A tryptophan in the loop just ahead of the active-site cysteines was the most distinctive residue of this site on the target, a bacterial thioredoxin. The binder was an antibody Fv, numbered sequentially along VH and VL rather than by an antibody scheme. All structures were computed, and every binding outcome was a prediction drawn from them, not a measurement.

Target sequence: MGNFATDVTDAAFESNVLGSDKPVLVDFWAEWCGPCRMIAPSVEAVAEEFKGRASFYKMNVDENPVVPDKFGIRGIPTLILFKGGVEQERIVGAVSREAIAKVVGKYAGTAEAAA

Starting design: VH: EVQLQESGPSLVKPSQTLSLTCSVTGDSAGRRAWSWIRKFPGNKLEYMGYIDVFDNTEYHPSLKSRISITRDTSKNQHYLQLSSVTTEDTATYYCANPSLDYWGEGTLVTVSA VL: DIVLTQSPATLSVTPGDSVSLSCRASQSLGKELHWYQQKSHESPRLLIKYANTLESGIPSRFSGSGSGTDFTLSINSVETEDFGMYFCQQALTNLLTFGGGTKLEIK

A model of the two together, with the target as the first chain:
């Protein structure tokens, strides 16, 4: 696992994700999901690229049933982009690093945005 | 402590439906994704399929027309139904989590006239 | 379909011998291969995840290697408790598949 996308639980979701003042990408996954493991390096790479401009979490759906049900998740991997406490976009299924970066970039700007 | 326990008949006649129950107790309360595996005489293992937290199922292609995996979350139970059995379905049946980190004790089912 | 071919089918050894068990995949798995041990009258037990990661509680005499299509389980100095069946299992797809197994038995 990487260092830039961190675990989030049902209990912490509201404060960490919905309460964030930054765009937040959440990766919904489970250990049994091969495609989830295939995209994990891409999510981590994008999380490193957007460090400080967006936050990245991953939620294990086997251990955290409340949030996935609330947001109507019907399959994994699913990536949801939140901003201002509201879902903005979602990607269902395995996708490229570039597709993930494109979605995050819409809400956080480019990787070269001024500090 | 996670406990998985298979239950059901040990003998089933050809053409009948094999029905097994997996009961889950202990620290896995709240988990909803489970799988079924069988081991044939001769030590061959077959991953029969799984049900995920969203009620989606995926089954081994050779079983797709005959298999059903369901669950009852209020009872912490998962079920296997395999229709139209033959003697070739004689095996030890296990329930497990989908990634096979932990397994039930297994139950031998013999299909014989 | 991903086919896993294990060899040899049976391996007869004396306690103290070192052995290697082979698993070959019909397509590249990267590192998505696990190893299980099953002793008589027991359920399978996970030994190695992701080709080479030893599970907690598994003796260090067990090790795994390989990637892609060629994988090896090694047992350094076999002990009497090690006799039984060994299976490889691919985890690349959601419908998992197993090798045919290697029986490790006392000579």
């Amino acid at each position: 696992m990487g260092n830039f996308a961190t675990d989030v639980t049902d209990a912490a979701f509201e404060s960490n994700v919905l309460g964030s003042d930054k765009p937040v990408l959440v990766d919904f996954w489970a250990e049994w999901c091969g495609p989830c493991r295939m995209i994990a390096p891409s999510v981590e790479a994008v999380a490193e690229e957007f460090k400080g401009r967006a936050s990245f979490y991953k939620m294990n759906v086997d251990e955290n049933p409340v949030v996935p049900d609330k947001f109507g998740i019907r399959g994994i991997p699913t990536l949801i982009l939140f901003k201002g406490g509201v879902e903005q976009e979602r990607i269902v299924g395995a996708v490229s690093r570039e597709a993930i970066a494109k979605v995050v970039g819409k809400y956080a700007g480019t990787a070269e945005a001024a500090a | 402590e996670v406990q998985l326990q298979e239950s059901g008949p040990s003998l089933v006649k050809p053409s009948q439906t094999l029905s097994l129950t997996c009961s889950v107790t202990g620290d896995s309360a709240g988990r909803r994704a489970w799988s079924w595996i069988r081991k044939f005489p001769g030590n061959k293992l077959e991953y029969m399929g799984y049900i995920d937290v969203f009620d989606n199922t995926e089954y081994h292609p050779s079983l797709k027309s005959r298999i059903s995996i369901t669950r009852d979350t209020s009872k912490n139970q998962h079920y296997l139904q395999l229709s139209s059995v033959t003697t070739e379905d004689t095996a030890t049946y296990y329930c497990a989590n989908p990634s096979l980190d932990y397994w039930g004790e297994g139950t031998l089912v013999t299909v014989s006239a | 379909d991903i086919v896993l071919t294990q060899s040899p089918a049976t391996l007869s050894v004396t306690p103290g011998d070192s052995v290697s068990l082979s698993c070959r995949a019909s397509q590249s798995l990267g590192k998505e291969l696990h190893w299980y041990q099953q002793k008589s009258h027991e359920s399978p037990r996970l030994l190695i995840k992701y080709a080479n990661t030893l599970e907690s509680g598994i003796p260090s005499r067990f090790s795994g290697s390989g990637s892609g299509t060629d994988f090896t389980l090694s047992i350094n100095s076999v002990e009497t408790e090690d006799f039984g069946m060994y299976f490889c299992q691919q985890a690349l797809t959601n419908l998992l598949t197993f090798g045919g197994g290697t029986k490790l038995e006392i000579k």

Initially, VH D52, P98 and S99 lay against that tryptophan, target W32. VH F54 rested on target V61 and I73–I76, while VL E32, Y50 and A91 engaged target R37. Each mutant was made from, and compared with, the baseline, the best design up to that point.

## Mutant 1: VH R32Y+Y50W+N56T

VH R32 (CDR-H1) grazed target P65, VH Y50 (CDR-H2) grazed target W32, and VH N56 (CDR-H2) hydrogen-bonded to the backbone of target R74. Together, the changes seemed to hurt predicted binding badly. No reliable pose emerged, leaving the cause unexplained and no single change to blame.

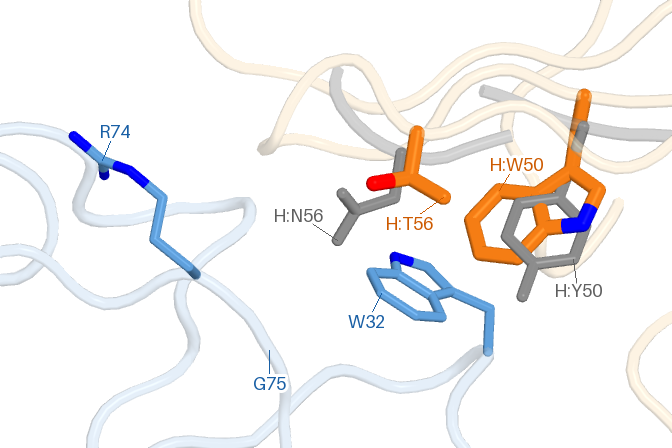
VH N56T and Y50W near target W32, R74 and G75, with old side chains gray, new ones orange and target residues blue. These views use one predicted model apiece and draw its polar contacts as dashes; only those that persist from model to model count as bonds in the text.

## Mutant 2: VH V53N

VH V53, in CDR-H2, lay against target V61 and D62. In the V53N mutant, predicted binding was stronger than in the baseline. The asparagine hydrogen-bonded to target D62, and VH R32 gained a salt bridge to target D69. An amide probably suited the neighbouring carboxylate better than valine's methyl groups had. The change was carried forward.

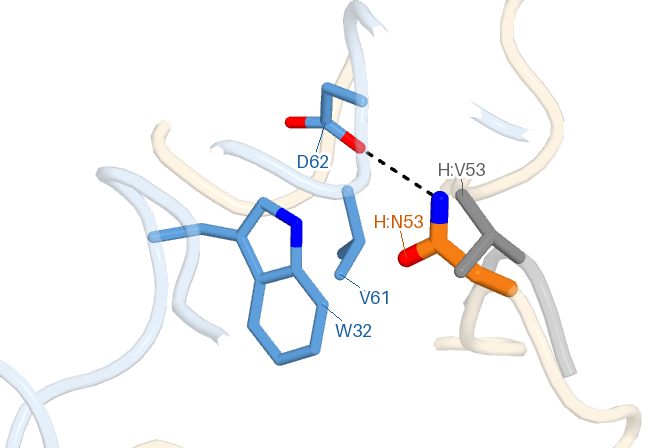
VH V53N with target W32, V61 and D62.

## Mutant 3: VH N53F

The same position, now hydrogen-bonded to target D62, was changed to phenylalanine. The computed outcome was a steep decline in binding. The ring settled against target V61 and P65, but the hydrogen bond was gone. As both valine and phenylalanine trailed asparagine, polar pairing appeared to matter more here than hydrophobic contact.

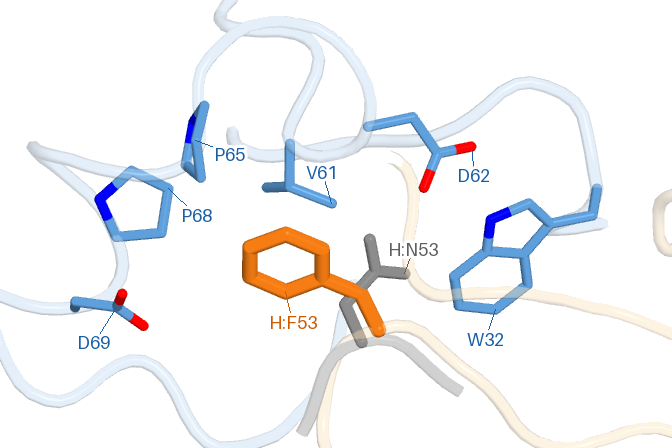
VH N53F with target W32, V61, D62, P65, P68 and D69.

## Mutant 4: VL E32D

VL E32, in CDR-L1, formed a salt bridge with target R37. Shortening it to aspartate left predicted binding about the same, and the baseline stayed. The aspartate only brushed the arginine. The bridge may have contributed little, or a nearby negative charge may have sufficed.

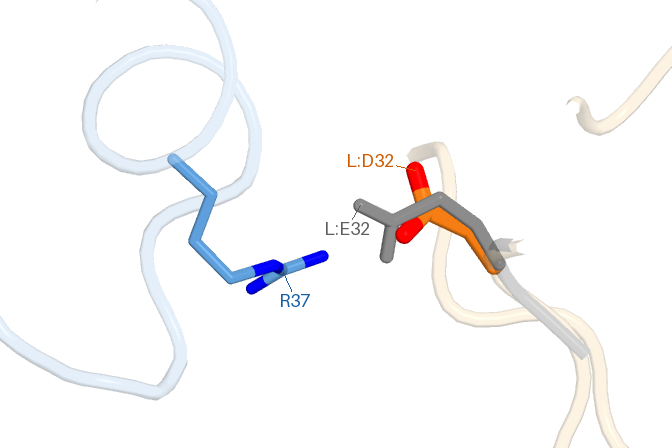
VL E32D with target R37.

## Mutant 5: VL K49Y

The framework residue VL K49 made only marginal contact with target E31. K49Y was predicted to reduce affinity. The tyrosine found no lasting contact with the target, and removing a positive charge near the glutamate may have cost some electrostatic attraction.

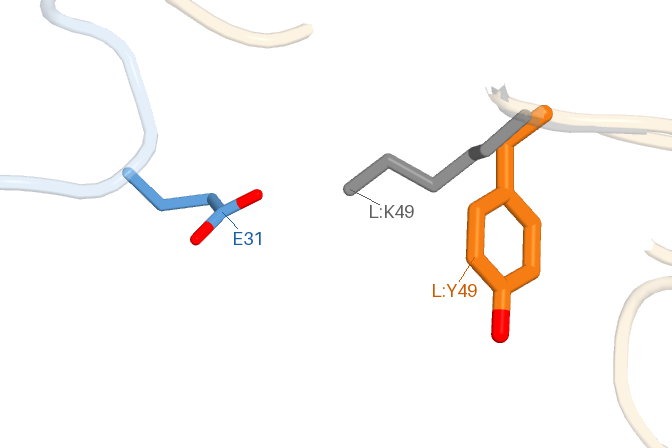
VL K49Y with target E31.

## Mutant 6: VH P98K

VH P98, in CDR-H3, rested against target W32. The change to lysine seemed to help modelled binding and was retained. The lysine also lay against the tryptophan, VH N53 gained a hydrogen bond to that residue, and VL N94 met target P35. The salt bridge from VH R32 to target D69 was lost, as was VH S99's packing against the tryptophan. A long, flexible cation can suit an aromatic ring, though the benefit may also have come from the surrounding rearrangement.

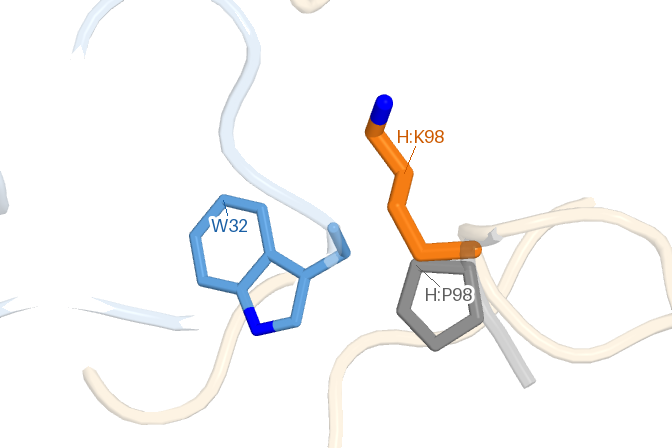
VH P98K with target W32.

## Mutant 7: VH D101Y

VH D101, in CDR-H3, had no persistent contact with the target. In the D101Y mutant, computed binding was about as strong as in the baseline, which was kept. The tyrosine lay against target E31 and hydrogen-bonded to it. The cost of shielding that carboxylate from water may have offset the new contact.

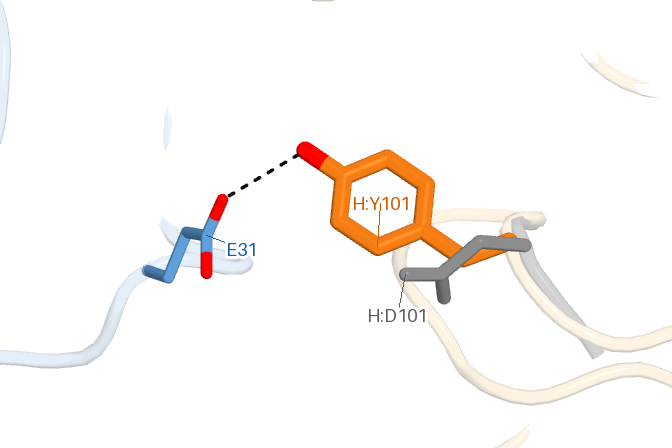
VH D101Y with target E31.

## Mutant 8: VH N56S

VH N56, which hydrogen-bonded to the backbone of target R74, was changed to serine. The predicted result was a decline in binding. Serine kept the backbone bond, and VL N94 gained contact with target W32, so the contacts did not explain the loss.

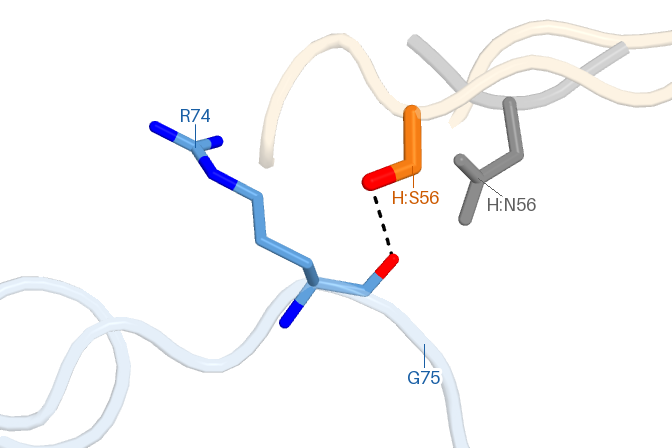
VH N56S with target R74 and G75.

## Mutant 9: VH A33R

VH A33, in CDR-H1, sat against target W32. Replacing it with arginine severely harmed predicted binding. The complex could not be modelled with confidence, plausibly because the space beside the tryptophan could not hold so large a side chain.

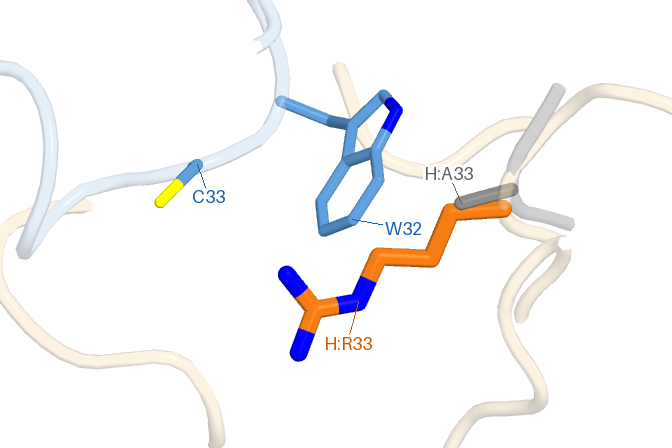
VH A33R with target W32 and C33.

## Mutant 10: VH R32F

In this baseline, VH R32 only skimmed target D62. R32F was computed to lower affinity sharply. The phenylalanine pressed against the aspartate, and VH N53 lost its hydrogen bond to target W32. A nonpolar ring was probably a poor substitute for a cation beside this acid.

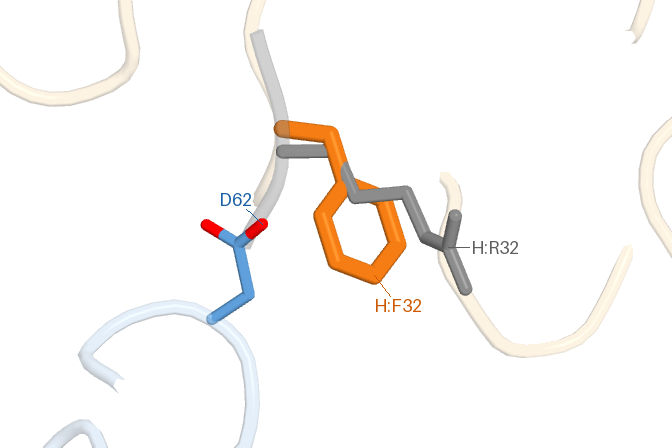
VH R32F with target D62.

## Mutant 11: VH A33V

VH A33, with its methyl group against target W32, was next changed to valine. This seemed to hurt modelled binding greatly. Valine still touched the tryptophan, but the hydrogen bond from VH N53 to that residue disappeared. Together with A33R, this suggested that there was little room beyond a methyl group.

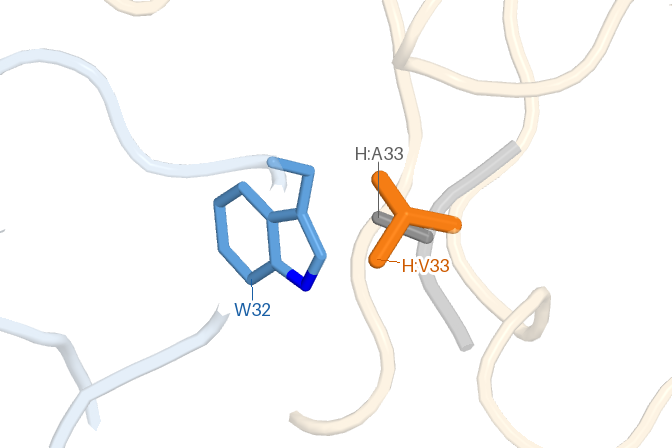
VH A33V with target W32.

## Mutant 12: VH R31L+S99I and VL L92R

All three original contacts were faint: VH R31 (CDR-H1) with target D62, VH S99 (CDR-H3) with target E31 and W32, and VL L92 (CDR-L3) with target G34 and P35. In this mutant, predicted binding was far weaker than in the baseline.

VH L31 held no stable contact, VH I99 lay against target E31 and W32, and VL R92 reached target M38. VH R32 moved against target D62 and hydrogen-bonded to its backbone, while VH N53 lost its bond to target W32. The added packing may have disturbed the fit around the tryptophan, but no change was tested alone.

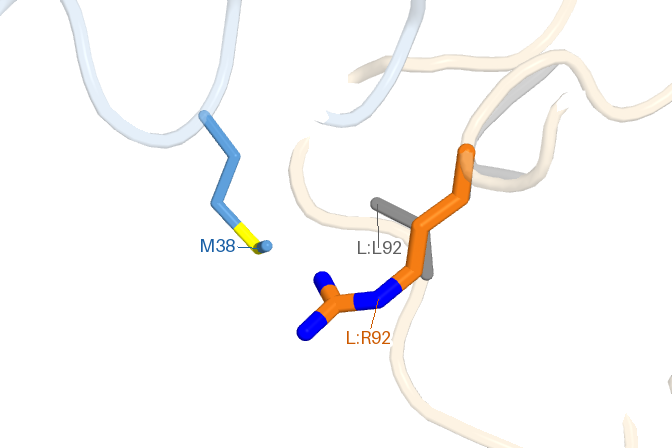
VL L92R with target M38.

## Mutant 13: VH R32K+D101Y and VL A91S

VH R32 grazed target D62, VH D101 lacked a lasting contact, and VL A91 (CDR-L3) made a backbone hydrogen bond to target R37. The computed outcome of changing all three was an improvement in binding, and the set entered the baseline.

VH K32 lay against target D62, and VH Y101 again touched and hydrogen-bonded to target E31. VL S91 kept the backbone bond to target R37 and added a second hydrogen bond, while VL N94 gained contact with target W32. Since D101Y alone had been neutral, the gain probably involved the lysine's charge, the serine's hydroxyl or the combination.

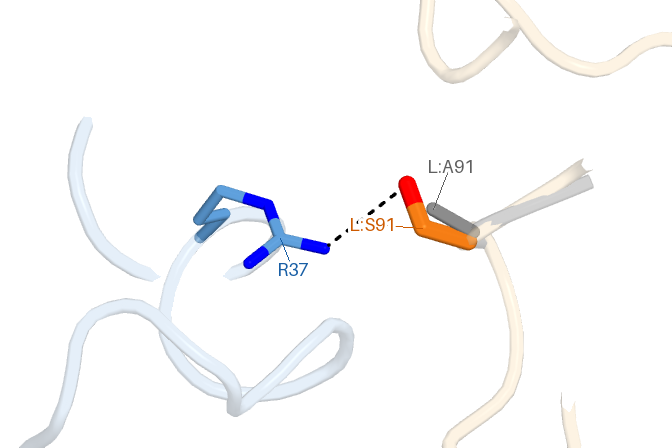
VL A91S with target R37.

## Mutant 14: VH K98L

VH K98 lay against target W32. Exchanging it for leucine greatly weakened predicted binding. Leucine still touched the tryptophan, but VH N53 lost its hydrogen bond to that residue and VL N94 lost its packing there. Proline, leucine and lysine had all reached the ring, so lysine's advantage probably lay in its charge or unbranched shape.

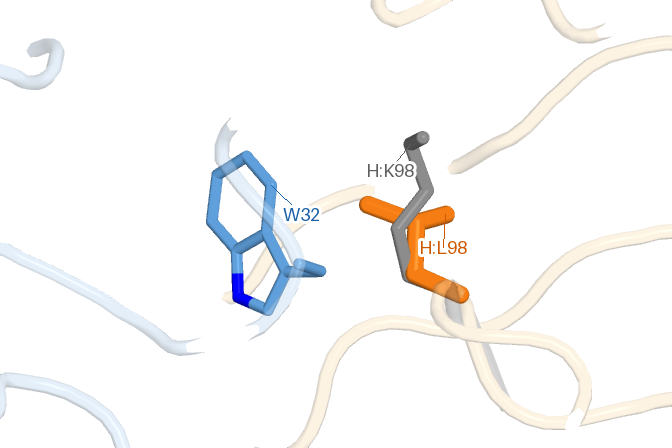
VH K98L with target W32.

## Mutant 15: VH N53D+N56L and VL S91R

All three original residues made hydrogen bonds: VH N53 to target W32 and D62, VH N56 to the backbone of target R74, and VL S91 to target R37. The combination was predicted to reduce affinity drastically. No dependable pose was obtained. Placing an acid beside target D62 and a cation beside target R37 could have caused repulsion, and leucine's side chain could not hydrogen-bond, but these effects were not separable.

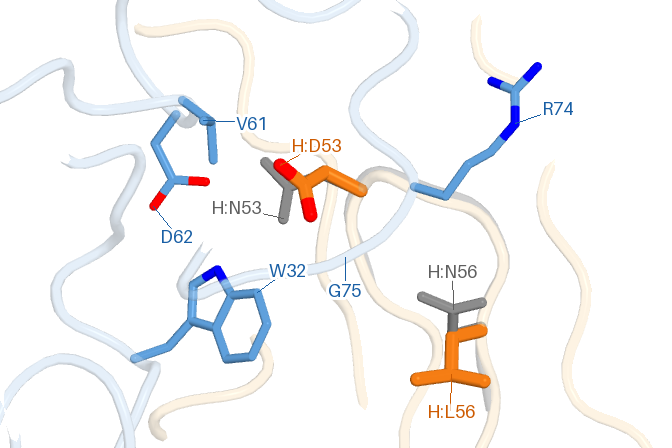
VH N53D and N56L, laid onto the earlier design's pose, with target W32, V61, D62, R74 and G75.

## Mutant 16: VH F54Y+Y101K and VL N94D

VH F54 (CDR-H2) covered target V61 and I73–I76, and VH Y101 touched and hydrogen-bonded to target E31. VL N94 (CDR-L3) lay against target W32 and P35 and hydrogen-bonded to the backbone of target G34. These changes seemed to hurt computed binding severely.

VH Y54 no longer reached target G75 or I76, VH K101 had no stable contact, and VL D94 only brushed target W32–P35. VH N53 lost its bond to target W32, and VL L92 its contact with target M38. The interface apparently loosened at several points, with no one change identifiable as the cause.

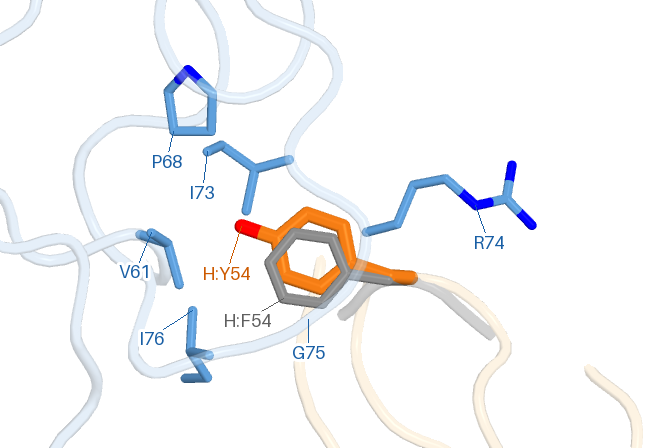
VH F54Y with target V61, P68, I73, R74, G75 and I76.

## Final design

The best design was mutant 13, carrying VH R32K+V53N+P98K+D101Y and VL A91S. Its interface was modelled with confidence, and its predicted binding far exceeded that of the starting design.

Final sequence: VH: EVQLQESGPSLVKPSQTLSLTCSVTGDSAGRKAWSWIRKFPGNKLEYMGYIDNFDNTEYHPSLKSRISITRDTSKNQHYLQLSSVTTEDTATYYCANKSLYYWGEGTLVTVSA VL: DIVLTQSPATLSVTPGDSVSLSCRASQSLGKELHWYQQKSHESPRLLIKYANTLESGIPSRFSGSGSGTDFTLSINSVETEDFGMYFCQQSLTNLLTFGGGTKLEIK

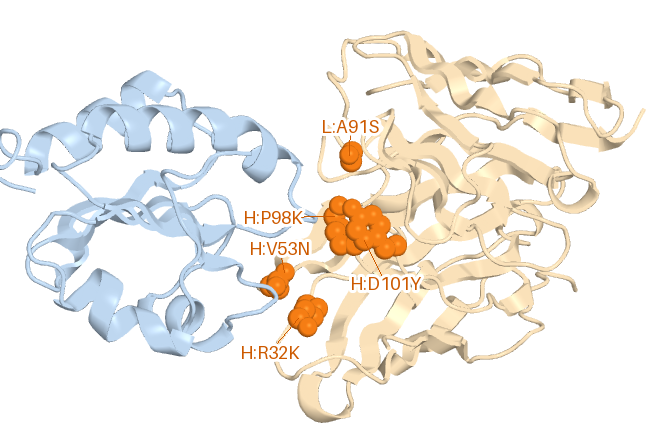
The whole final complex, with the target pale blue, the binder pale orange and side chains differing from the start as orange spheres.

The predictions favored a close fit around target W32, with a small alanine at VH 33, lysine at VH 98 and asparagine at VH 53, which bonded to both that tryptophan and target D62. Loss of the asparagine's bond to the tryptophan accompanied several large declines. Cations were preferred at VH 32 and VL 49, near target D62 and E31 respectively, and asparagine outperformed serine at VH 56.

The best design also placed VH F54 on the largely hydrophobic patch of target V61 and I73–I76, VL N94 against target W32 and P35, and VL E32, Y50 and S91 around target R37. Of these, only VL E32 was changed alone, and it tolerated aspartate. The predictions argued against enlarging VH 33, placing hydrophobic side chains at VH 32, 53 or 98, and assuming that an extra contact would strengthen binding.